# Designing an antibody Fv against an EthD family reductase

The target, an EthD family reductase from Nitrososphaerota (residues unprefixed): MIKLMYILKRREGMSREEFREYWLKNHAPIVLKMPKLRKYVVNVSSGDSEFDGVAELWFDTADDMNTALKSEEGRAVVKDAGNFVSKAYVLTVEEHSLL

The starting Fv (heavy chain H:, light chain L:, each numbered sequentially): VH: QVQLVQSGAEVKKPGSSVKVSCKASGGSFSKGVYSWVRQAPGQGLEWMGGIIPIWDMPNYAQKFQGRVTITADESTSTAYMELSSLRSEDTAVYYCARPLEGSILWWVALEVWGQGTLVTVSS VL: AIRMTQSPSSVSASVGDRVTITCRASQGIGRNLAWYQQKPGRAPKLLISTASRLQSGVPSRFSGGGSGRGFTLTISSLQLEDFATYYCQQSYDDEITFGQGTKVEIK

The two are predicted to dock like this:
């Protein structure tokens, strides 16, 4: 399995509550339409932090991930991010579950 | 310190194509967005499109859709812009540019600029 | 696409003058606006991001303001090196657009 992490800062002038609400109500349904997506977790910062949230996305393979990101649905995700995200940093990670 | 170095000036005939290169150094090529901006003589700045290299995800300004192709080669840390069906109105300086930070979103300020590539289209 | 309209198209000014350039967006863009300076034969240089945030190495005589649809760039005391063309850029939409430019000329 391949895991993507998106580390997010919210748009200027948006409250943390507005960021959380937009993400869960508006953005997440768009993400869930991506092909080959196995799991999606939204992590909203619970307190003061430099970053406002972390999105986690799982795919079976790197090829499946690339297919999803290049799809119409994947492009729609990136386009919609502009409504609530000012900066997005990406890591492709190797996940190790220890419990 | 990210630096962008572009290919040299070109003279082209109408109806041909041009491909301009933009080599990045001093940073992570794949963790960014690369934009192409042109400027005709005495005119303003005009965004043509860009690419997110890690996803091979191009985005084009509507005006250039169908004539421009933007690609990236991670192995050489080089972005490319190809403009086809050239006209005299395409005579311009072509810039590549990117944000300093490794954000992968299009809507960011362009902190680092290449030196520009003059493309002259004449018969 | 979001249209960016600058005014004036040009301004003639003297060293020491206060110069204000305006930029209007065709829709609300919050504070997602950048300002660039360009000298002849040179690539543009980012001065300000996020409407008011000065880039490293930019003199404090430059300031930016505004939000929503209306934005300003102010040069509090014009210097010889400030004679250039200035562009605004919306940093809100995925189709990036620039204002048409404002040329600041020596009087």
């Amino acid at each position: 399995m391949i895991k993507l992490m998106y580390i997010l800062k919210r748009r200027e002038g948006m409250s943390r509550e507005e960021f959380r609400e937009y993400w869960l109500k508006n953005h997440a349904p768009i993400v869930l339409k991506m092909p080959k997506l196995r799991k999606y977790v939204v992590n909203v910062s619970s307190g003061d932090s430099e970053f406002d949230g972390v999105a986690e996305l799982w795919f079976d393979t790197a090829d499946d991930m690339n297919t999803a990101l290049k799809s119409e649905e994947g492009r729609a995700v990136v386009k919609d991010a502009g409504n609530f995200v000012s900066k997005a940093y990406v890591l492709t990670v190797e996940e190790h579950s220890l419990l | 310190q990210v630096q962008l170095v572009q290919s040299g000036a070109e003279v082209k005939k109408p109806g041909s194509s041009v491909k301009v290169s933009c080599k990045a150094s001093g940073g992570s090529f794949s963790k960014g967005v690369y934009s192409w901006v042109r400027q005709a003589p005495g005119q303003g700045l005009e965004w043509m499109g860009g690419i997110i290299p890690i996803w091979d995800m191009p985005n084009y300004a509507q005006k250039f859709q169908g004539r421009v192709t933007i690609t990236a080669d991670e192995s050489t840390s080089t972005a490319y812009m190809e403009l086809s069906s050239l006209r005299s109105e395409d005579t311009a300086v072509y810039y590549c540019a990117r944000p300093l930070e490794g954000s992968i979103l299009w809507w960011v300020a362009l902190e680092v600029w290449g030196q520009g590539t003059l493309v002259t289209v004449s018969s | 696409a979001i249209r960016m309209t600058q005014s004036p198209s040009s301004v003639s000014a003297s060293v020491g003058d206060r110069v204000t350039i305006t930029c209007r967006a065709s829709q609300g863009i919050g504070r997602n606006l950048a300002w660039y300076q360009q000298k002849p034969g040179r690539a543009p240089k980012l001065l300000i991001s996020t409407a008011s945030r000065l880039q490293s190495g930019v003199p404090s005589r430059f300031s930016g303001g505004g939000s929503g649809r209306g934005f300003t760039l102010t040069i509090s005391s014009l210097q010889l090196e400030d004679f250039a063309t200035y562009y605004c850029q919306q940093s809100y939409d995925d189709e990036i657009t620039f204002g048409q430019g404002t040329k600041v000329e020596i009087k």

All structures and binding effects here are computed predictions, not measurements.

1. What follows from H:I54V + L:Y92F, when H:I54 in CDR-H2 grazes V90 and L:Y92 in CDR-L3 makes a backbone hydrogen bond with R11? Predicted affinity falls, and the starting design remains the parent sequence. The variant cannot be placed reliably, so we cannot tell whether the missing methyl or the missing hydroxyl matters.

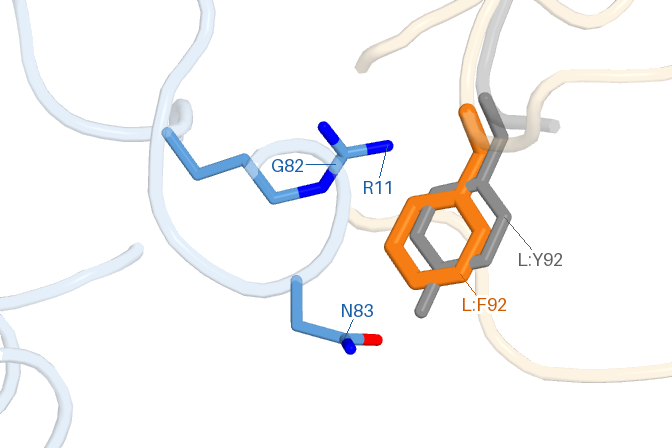
L:Y92F beside R11, G82 and N83, with the old side chain gray, the new one orange and target residues blue. Dashes in these pictures mark polar contacts in a single prediction; a bond that most other predictions lack is treated as absent in the text.

2. In CDR-H3, H:G102 skims A88 and Y89 while H:S103 hydrogen-bonds to the A88 backbone; L:D94 just reaches K79. How does H:G102Q + H:S103D + L:D94N fare? Predicted affinity is far lower, and the replacements are dropped. No dependable pose emerges, though added bulk and charge beside the target's strand might be hard to accommodate.

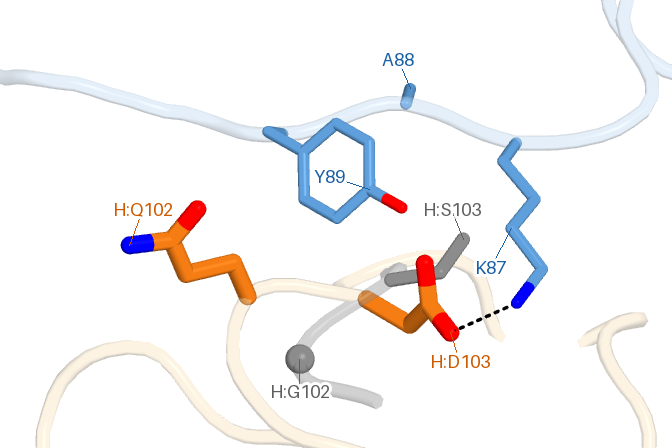
H:S103D and H:G102Q with K87, A88 and Y89.

3. What about H:K31N + H:W55F + L:N32R, where H:K31 in CDR-H1 has no stable partner, H:W55 rests on L69, and L:N32 in CDR-L1 brushes R11? The modelled interface improves, making this the parent sequence. H:N31 hydrogen-bonds to the V90 backbone, and H:F55 sits against L4, L69 and V90. L:R32 lies on G82 and hydrogen-bonds to N83 and the K79 backbone. Although H:W107 loses A81 and G82, the smaller ring and new hydrogen bonds plausibly compensate, with no replacement individually creditable.

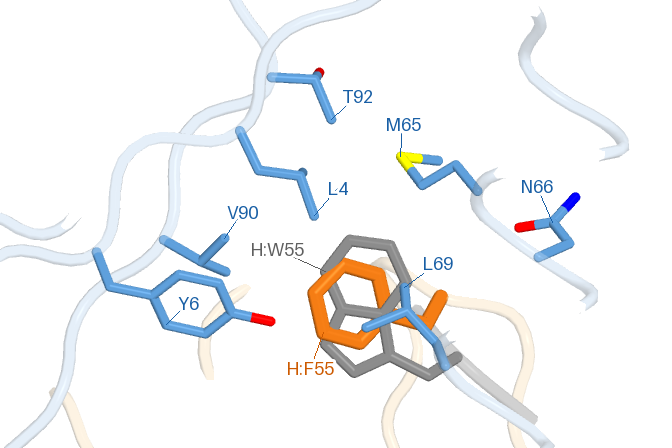
H:W55F among L4, Y6, L69 and V90.

4. H:I54 now leans on V90, while H:D56 and H:P58 only graze K70 and R75. Where does H:I54N + H:D56A + H:P58I lead? Predicted affinity is lower, so the parent sequence stays. H:N54 scarcely reaches V90, H:A56 remains marginal, and H:I58 finds no lasting partner. Weaker hydrophobic contact with V90 may contribute.

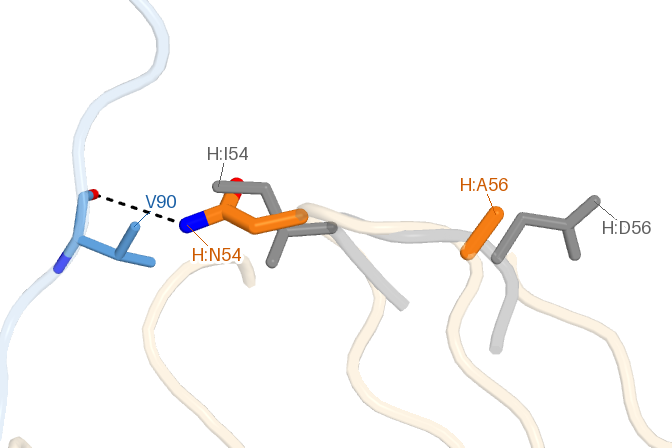
H:I54N and H:D56A, shown with V90.

5. What does H:I54V + H:G102L + L:D93W do, given H:I54 on V90, H:G102 near A88 and Y89, and a salt bridge from L:D93 to K79? The modelled interface deteriorates, and the set is discarded. H:L102 packs against Y89 and L:W93 against K79, but the salt bridge disappears and H:V54 draws back from V90. The added packing apparently cannot repay those losses.

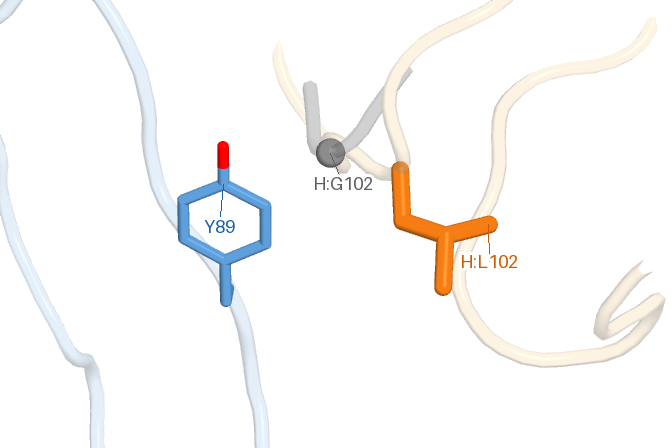
H:G102L next to Y89.

6. H:I104 nestles against Y6 and V90, L:R53 in CDR-L2 pairs with E12, and L:D93 pairs with K79. What comes of H:I104L + L:R53W + L:D93S? Predicted affinity falls sharply, and nothing is kept. The pose is too uncertain to read, but removing the charges behind these salt bridges is a plausible cause.

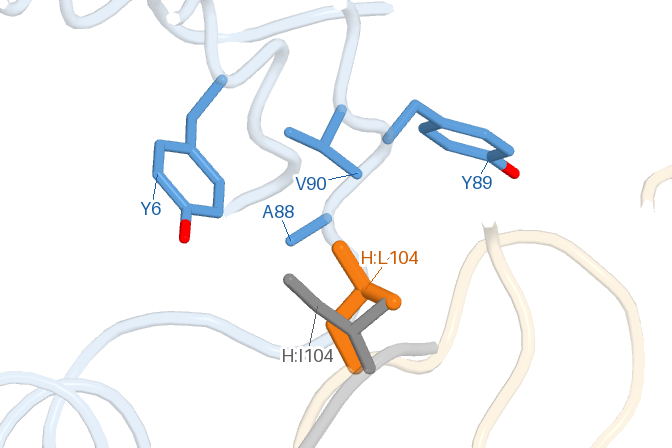
H:I104L with Y6, A88, Y89 and V90.

7. H:W107, in CDR-H3, has no consistent target contact in the parent sequence. What does H:W107F alone do? Predicted affinity is essentially unchanged, and tryptophan stays. The smaller ring lies against V78 and K79, so nonpolar contact here seems to bring little net benefit.

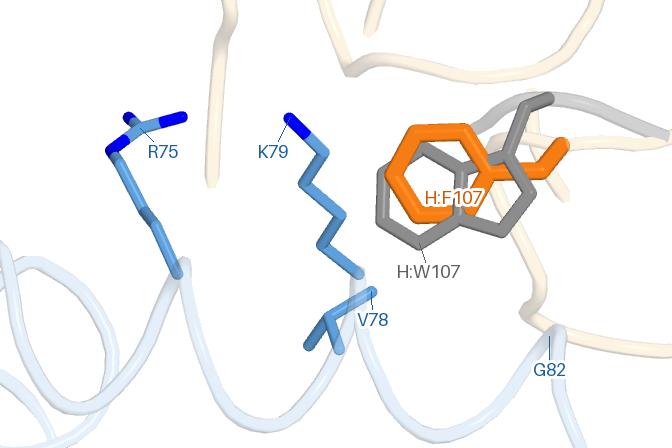
H:W107F near R75, V78, K79 and G82.

8. How does H:P58A + H:S103I + L:R53K compare, when H:P58 brushes R75, H:S103 skims K87 and A88, and L:R53 forms a salt bridge with E12? The modelled interface holds about level, leaving the parent sequence in place. All three new residues touch the target only lightly, and H:I104 loses Y6. The E12 bridge may therefore be dispensable, unless opposing effects cancel.

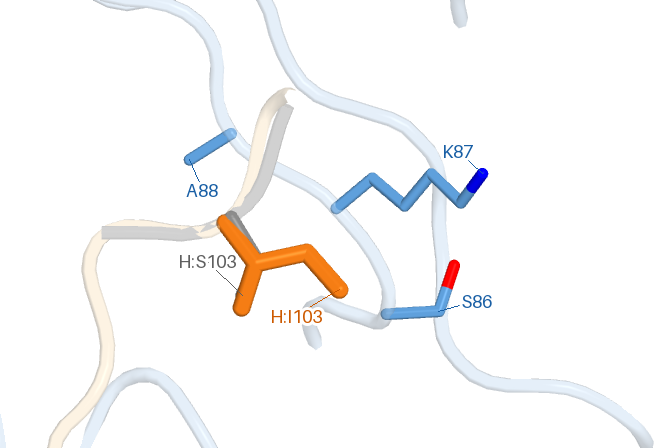
H:S103I beside S86, K87 and A88.

9. H:N59 grazes R75, H:G102 lies near A88 and Y89, and L:D94 now makes a salt bridge with R75. What happens with H:N59G + H:G102V + L:D94S? Predicted affinity is much lower, and the variant is set aside. Without a trustworthy pose, the lost charge, a more flexible CDR-H2 and crowding at H:102 all remain possible explanations.

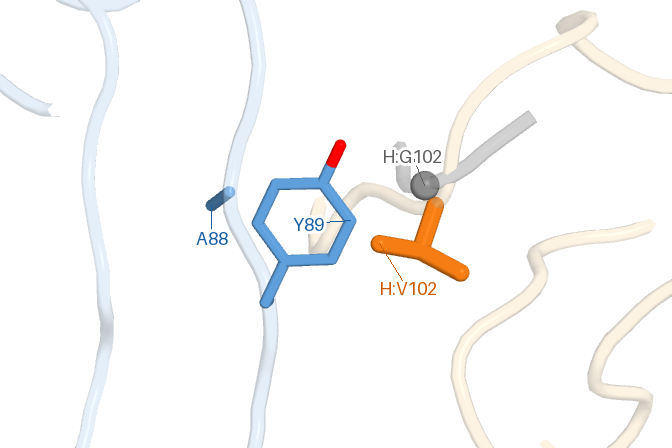
H:G102V with A88 and Y89.

10. H:W107 still lacks a steady partner, so what does H:W107Q make of that position? Predicted affinity rises greatly, giving a new parent sequence. H:Q107 hydrogen-bonds to the K79 backbone and rests on G82. Elsewhere, H:F55 gains V78, H:D56 forms a salt bridge with K70, and H:M57 trades L69 for R75, while L:D94 releases R75 and L:Y92 leaves K79. This single replacement earns the credit, probably because a slim amide bonds to the helix and lets the loops settle as neither ring did.

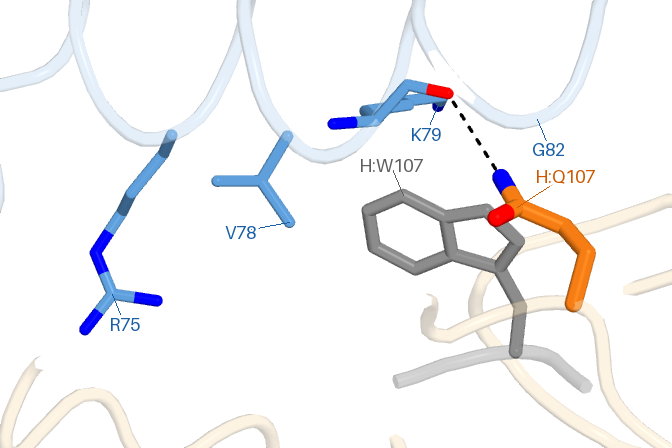
H:W107Q near R75, V78, K79 and G82.

11. With H:D56 paired with K70 and H:G102 skimming the strand from S86 to Y89, what is the effect of H:D56E + H:G102I? The modelled interface deteriorates, and neither replacement is retained. H:E56 preserves the salt bridge and H:I102 meets Y89, but H:I104 loses A88. Every variant replacing H:G102 has fared worse, suggesting that the loop needs glycine's small size or flexibility, though that replacement never comes alone.

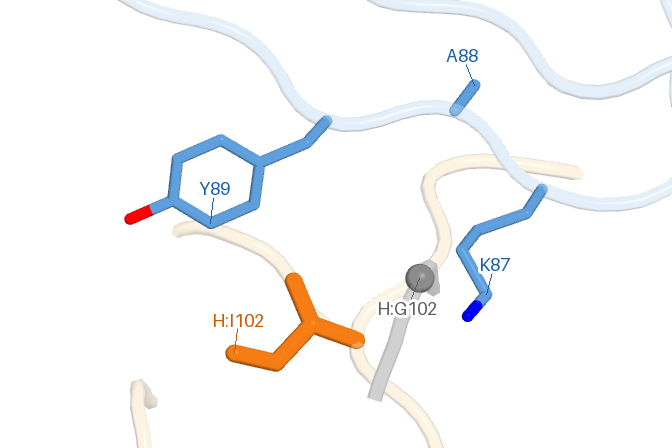
H:G102I alongside K87, A88 and Y89.

12. H:M57 lies across R75 and V78, the H:P58 backbone hydrogen-bonds to R75, and L:D94 now pairs with K79. What results from H:M57I + H:P58A + L:D94E? Predicted affinity falls, so the parent sequence stands. H:A58 keeps the hydrogen bond, but H:I57 shifts to L69, and K79 loses its salt bridges to both L:93 and L:94. Looser contact with this helix is the likely cost.

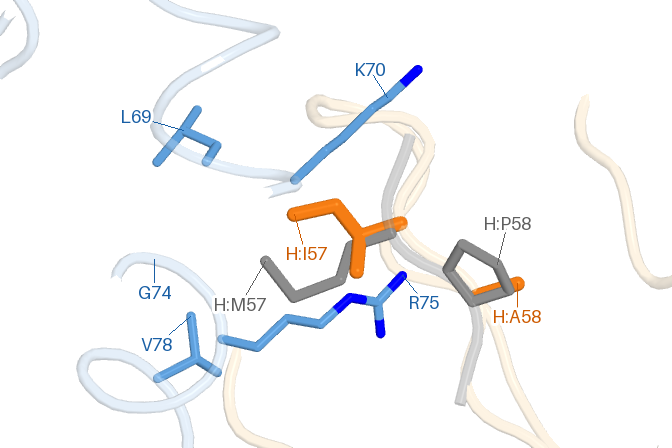
H:M57I and H:P58A with L69, K70, R75 and V78.

13. And H:S103N + H:I104V, where H:S103 hardly reaches A88 and H:I104 sits on A88 and V90? Predicted affinity is higher, and both replacements enter the parent sequence. H:N103 hydrogen-bonds to the backbone at S86 and A88 and rests against K87. H:V104 keeps V90 and forms a backbone-to-backbone hydrogen bond with A88. Together they appear to fasten CDR-H3 along the strand's edge.

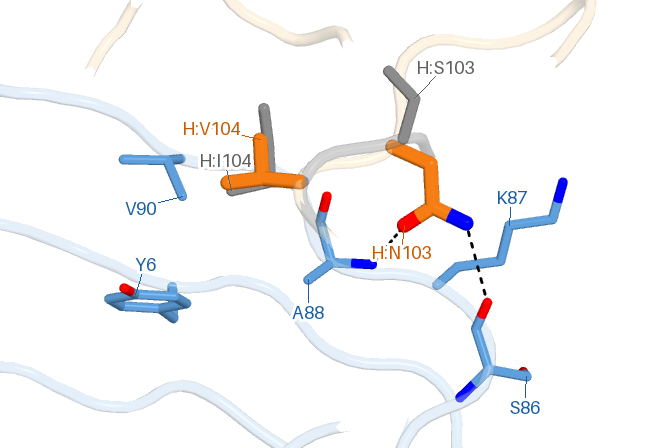
H:I104V and H:S103N with Y6, S86, K87, A88 and V90.

14. H:M57 still spans R75 and V78; how does H:M57D compare? Predicted affinity is lower, and methionine is retained. Aspartate forms a salt bridge with R75 but gives up V78, while H:F55 loses L4. Considering isoleucine too, the position seems to favor a long, flexible, nonpolar side chain, even over a complementary charge.

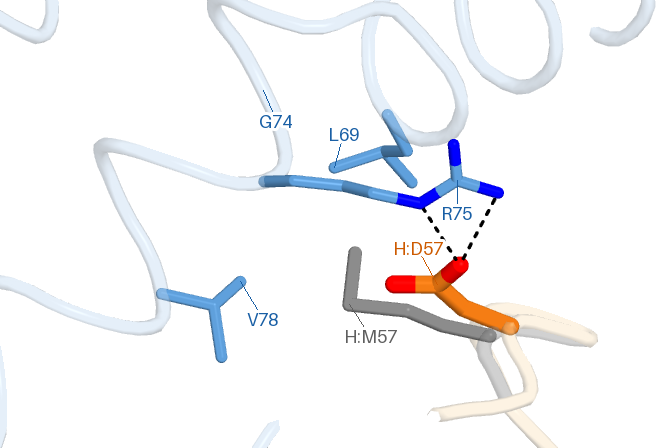
H:M57D near L69, G74, R75 and V78.

15. H:F55 is surrounded by L4, Y6, L69, V78 and V90, H:L105 covers A81, V85 and S86, and H:W106 brushes V78. What follows from H:F55I + H:L105I + H:W106Q? The modelled interface deteriorates badly, and the set is rejected. H:I55 holds only V90, H:I105 has no stable contact, and H:Q106 remains peripheral. Shape probably matters as much as hydrophobicity, since isoleucine reproduces neither the ring's reach nor leucine's fit.

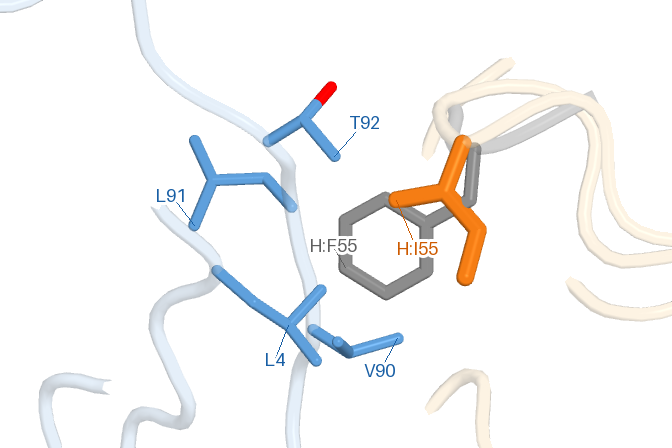
H:F55I with L4, V90, L91 and T92, the old binder laid onto the new pose.

16. The H:P58 backbone hydrogen-bonds to R75, which H:N59 only grazes. What does H:P58Y + H:N59D bring? Predicted affinity falls steeply, and the parent sequence is kept. H:D59 gains a salt bridge with R75, but the backbone hydrogen bond goes, as do the H:Q107 contact with G82 and the L:D94 bridge to K79. These scattered losses suggest that the binder shifts against the helix.

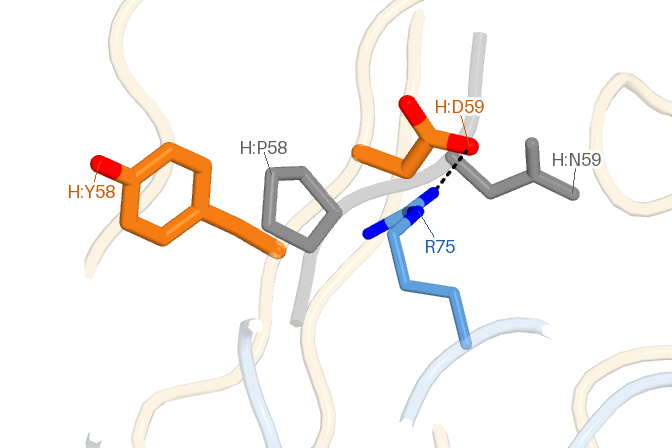
H:P58Y and H:N59D beside R75.

The best design comes from trial 13 and carries H:K31N + H:W55F + H:S103N + H:I104V + H:W107Q + L:N32R. Its interface is confidently modelled, and its predicted affinity is far higher than at the start.

Its sequence: VH: QVQLVQSGAEVKKPGSSVKVSCKASGGSFSNGVYSWVRQAPGQGLEWMGGIIPIFDMPNYAQKFQGRVTITADESTSTAYMELSSLRSEDTAVYYCARPLEGNVLWQVALEVWGQGTLVTVSS VL: AIRMTQSPSSVSASVGDRVTITCRASQGIGRRLAWYQQKPGRAPKLLISTASRLQSGVPSRFSGGGSGRGFTLTISSLQLEDFATYYCQQSYDDEITFGQGTKVEIK

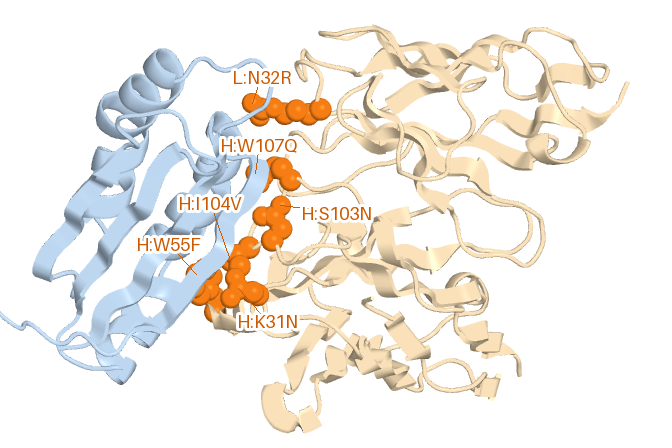
The whole final complex, with the target pale blue, the binder pale orange and side chains that differ from the start as orange spheres.

What, then, does this target want? The predictions favor phenylalanine at H:55 among L4, Y6, L69, V78 and V90, flanked by H:I54 on V90 and H:M57 on R75 and V78, with H:L105 covering A81 and V85. They also favor hydrogen bonds to the target's backbone: from H:N103 and the H:V104 main chain at S86 and A88, from H:N31 at V90, from L:R32 at G82 and N83, and, best supported, from H:Q107 at K79. Acidic residues meet the surrounding lysines, with H:D56 at K70, H:E101 at K87, and L:D93 and L:D94 at K79.

The predictions argue against a ring at H:107 and against trading packing for a salt bridge with R75. Less certainly, because these replacements come in groups, they discourage side chains at H:102, bulk at H:58, isoleucine at H:55 or H:105, and loss of the CDR-L3 acids.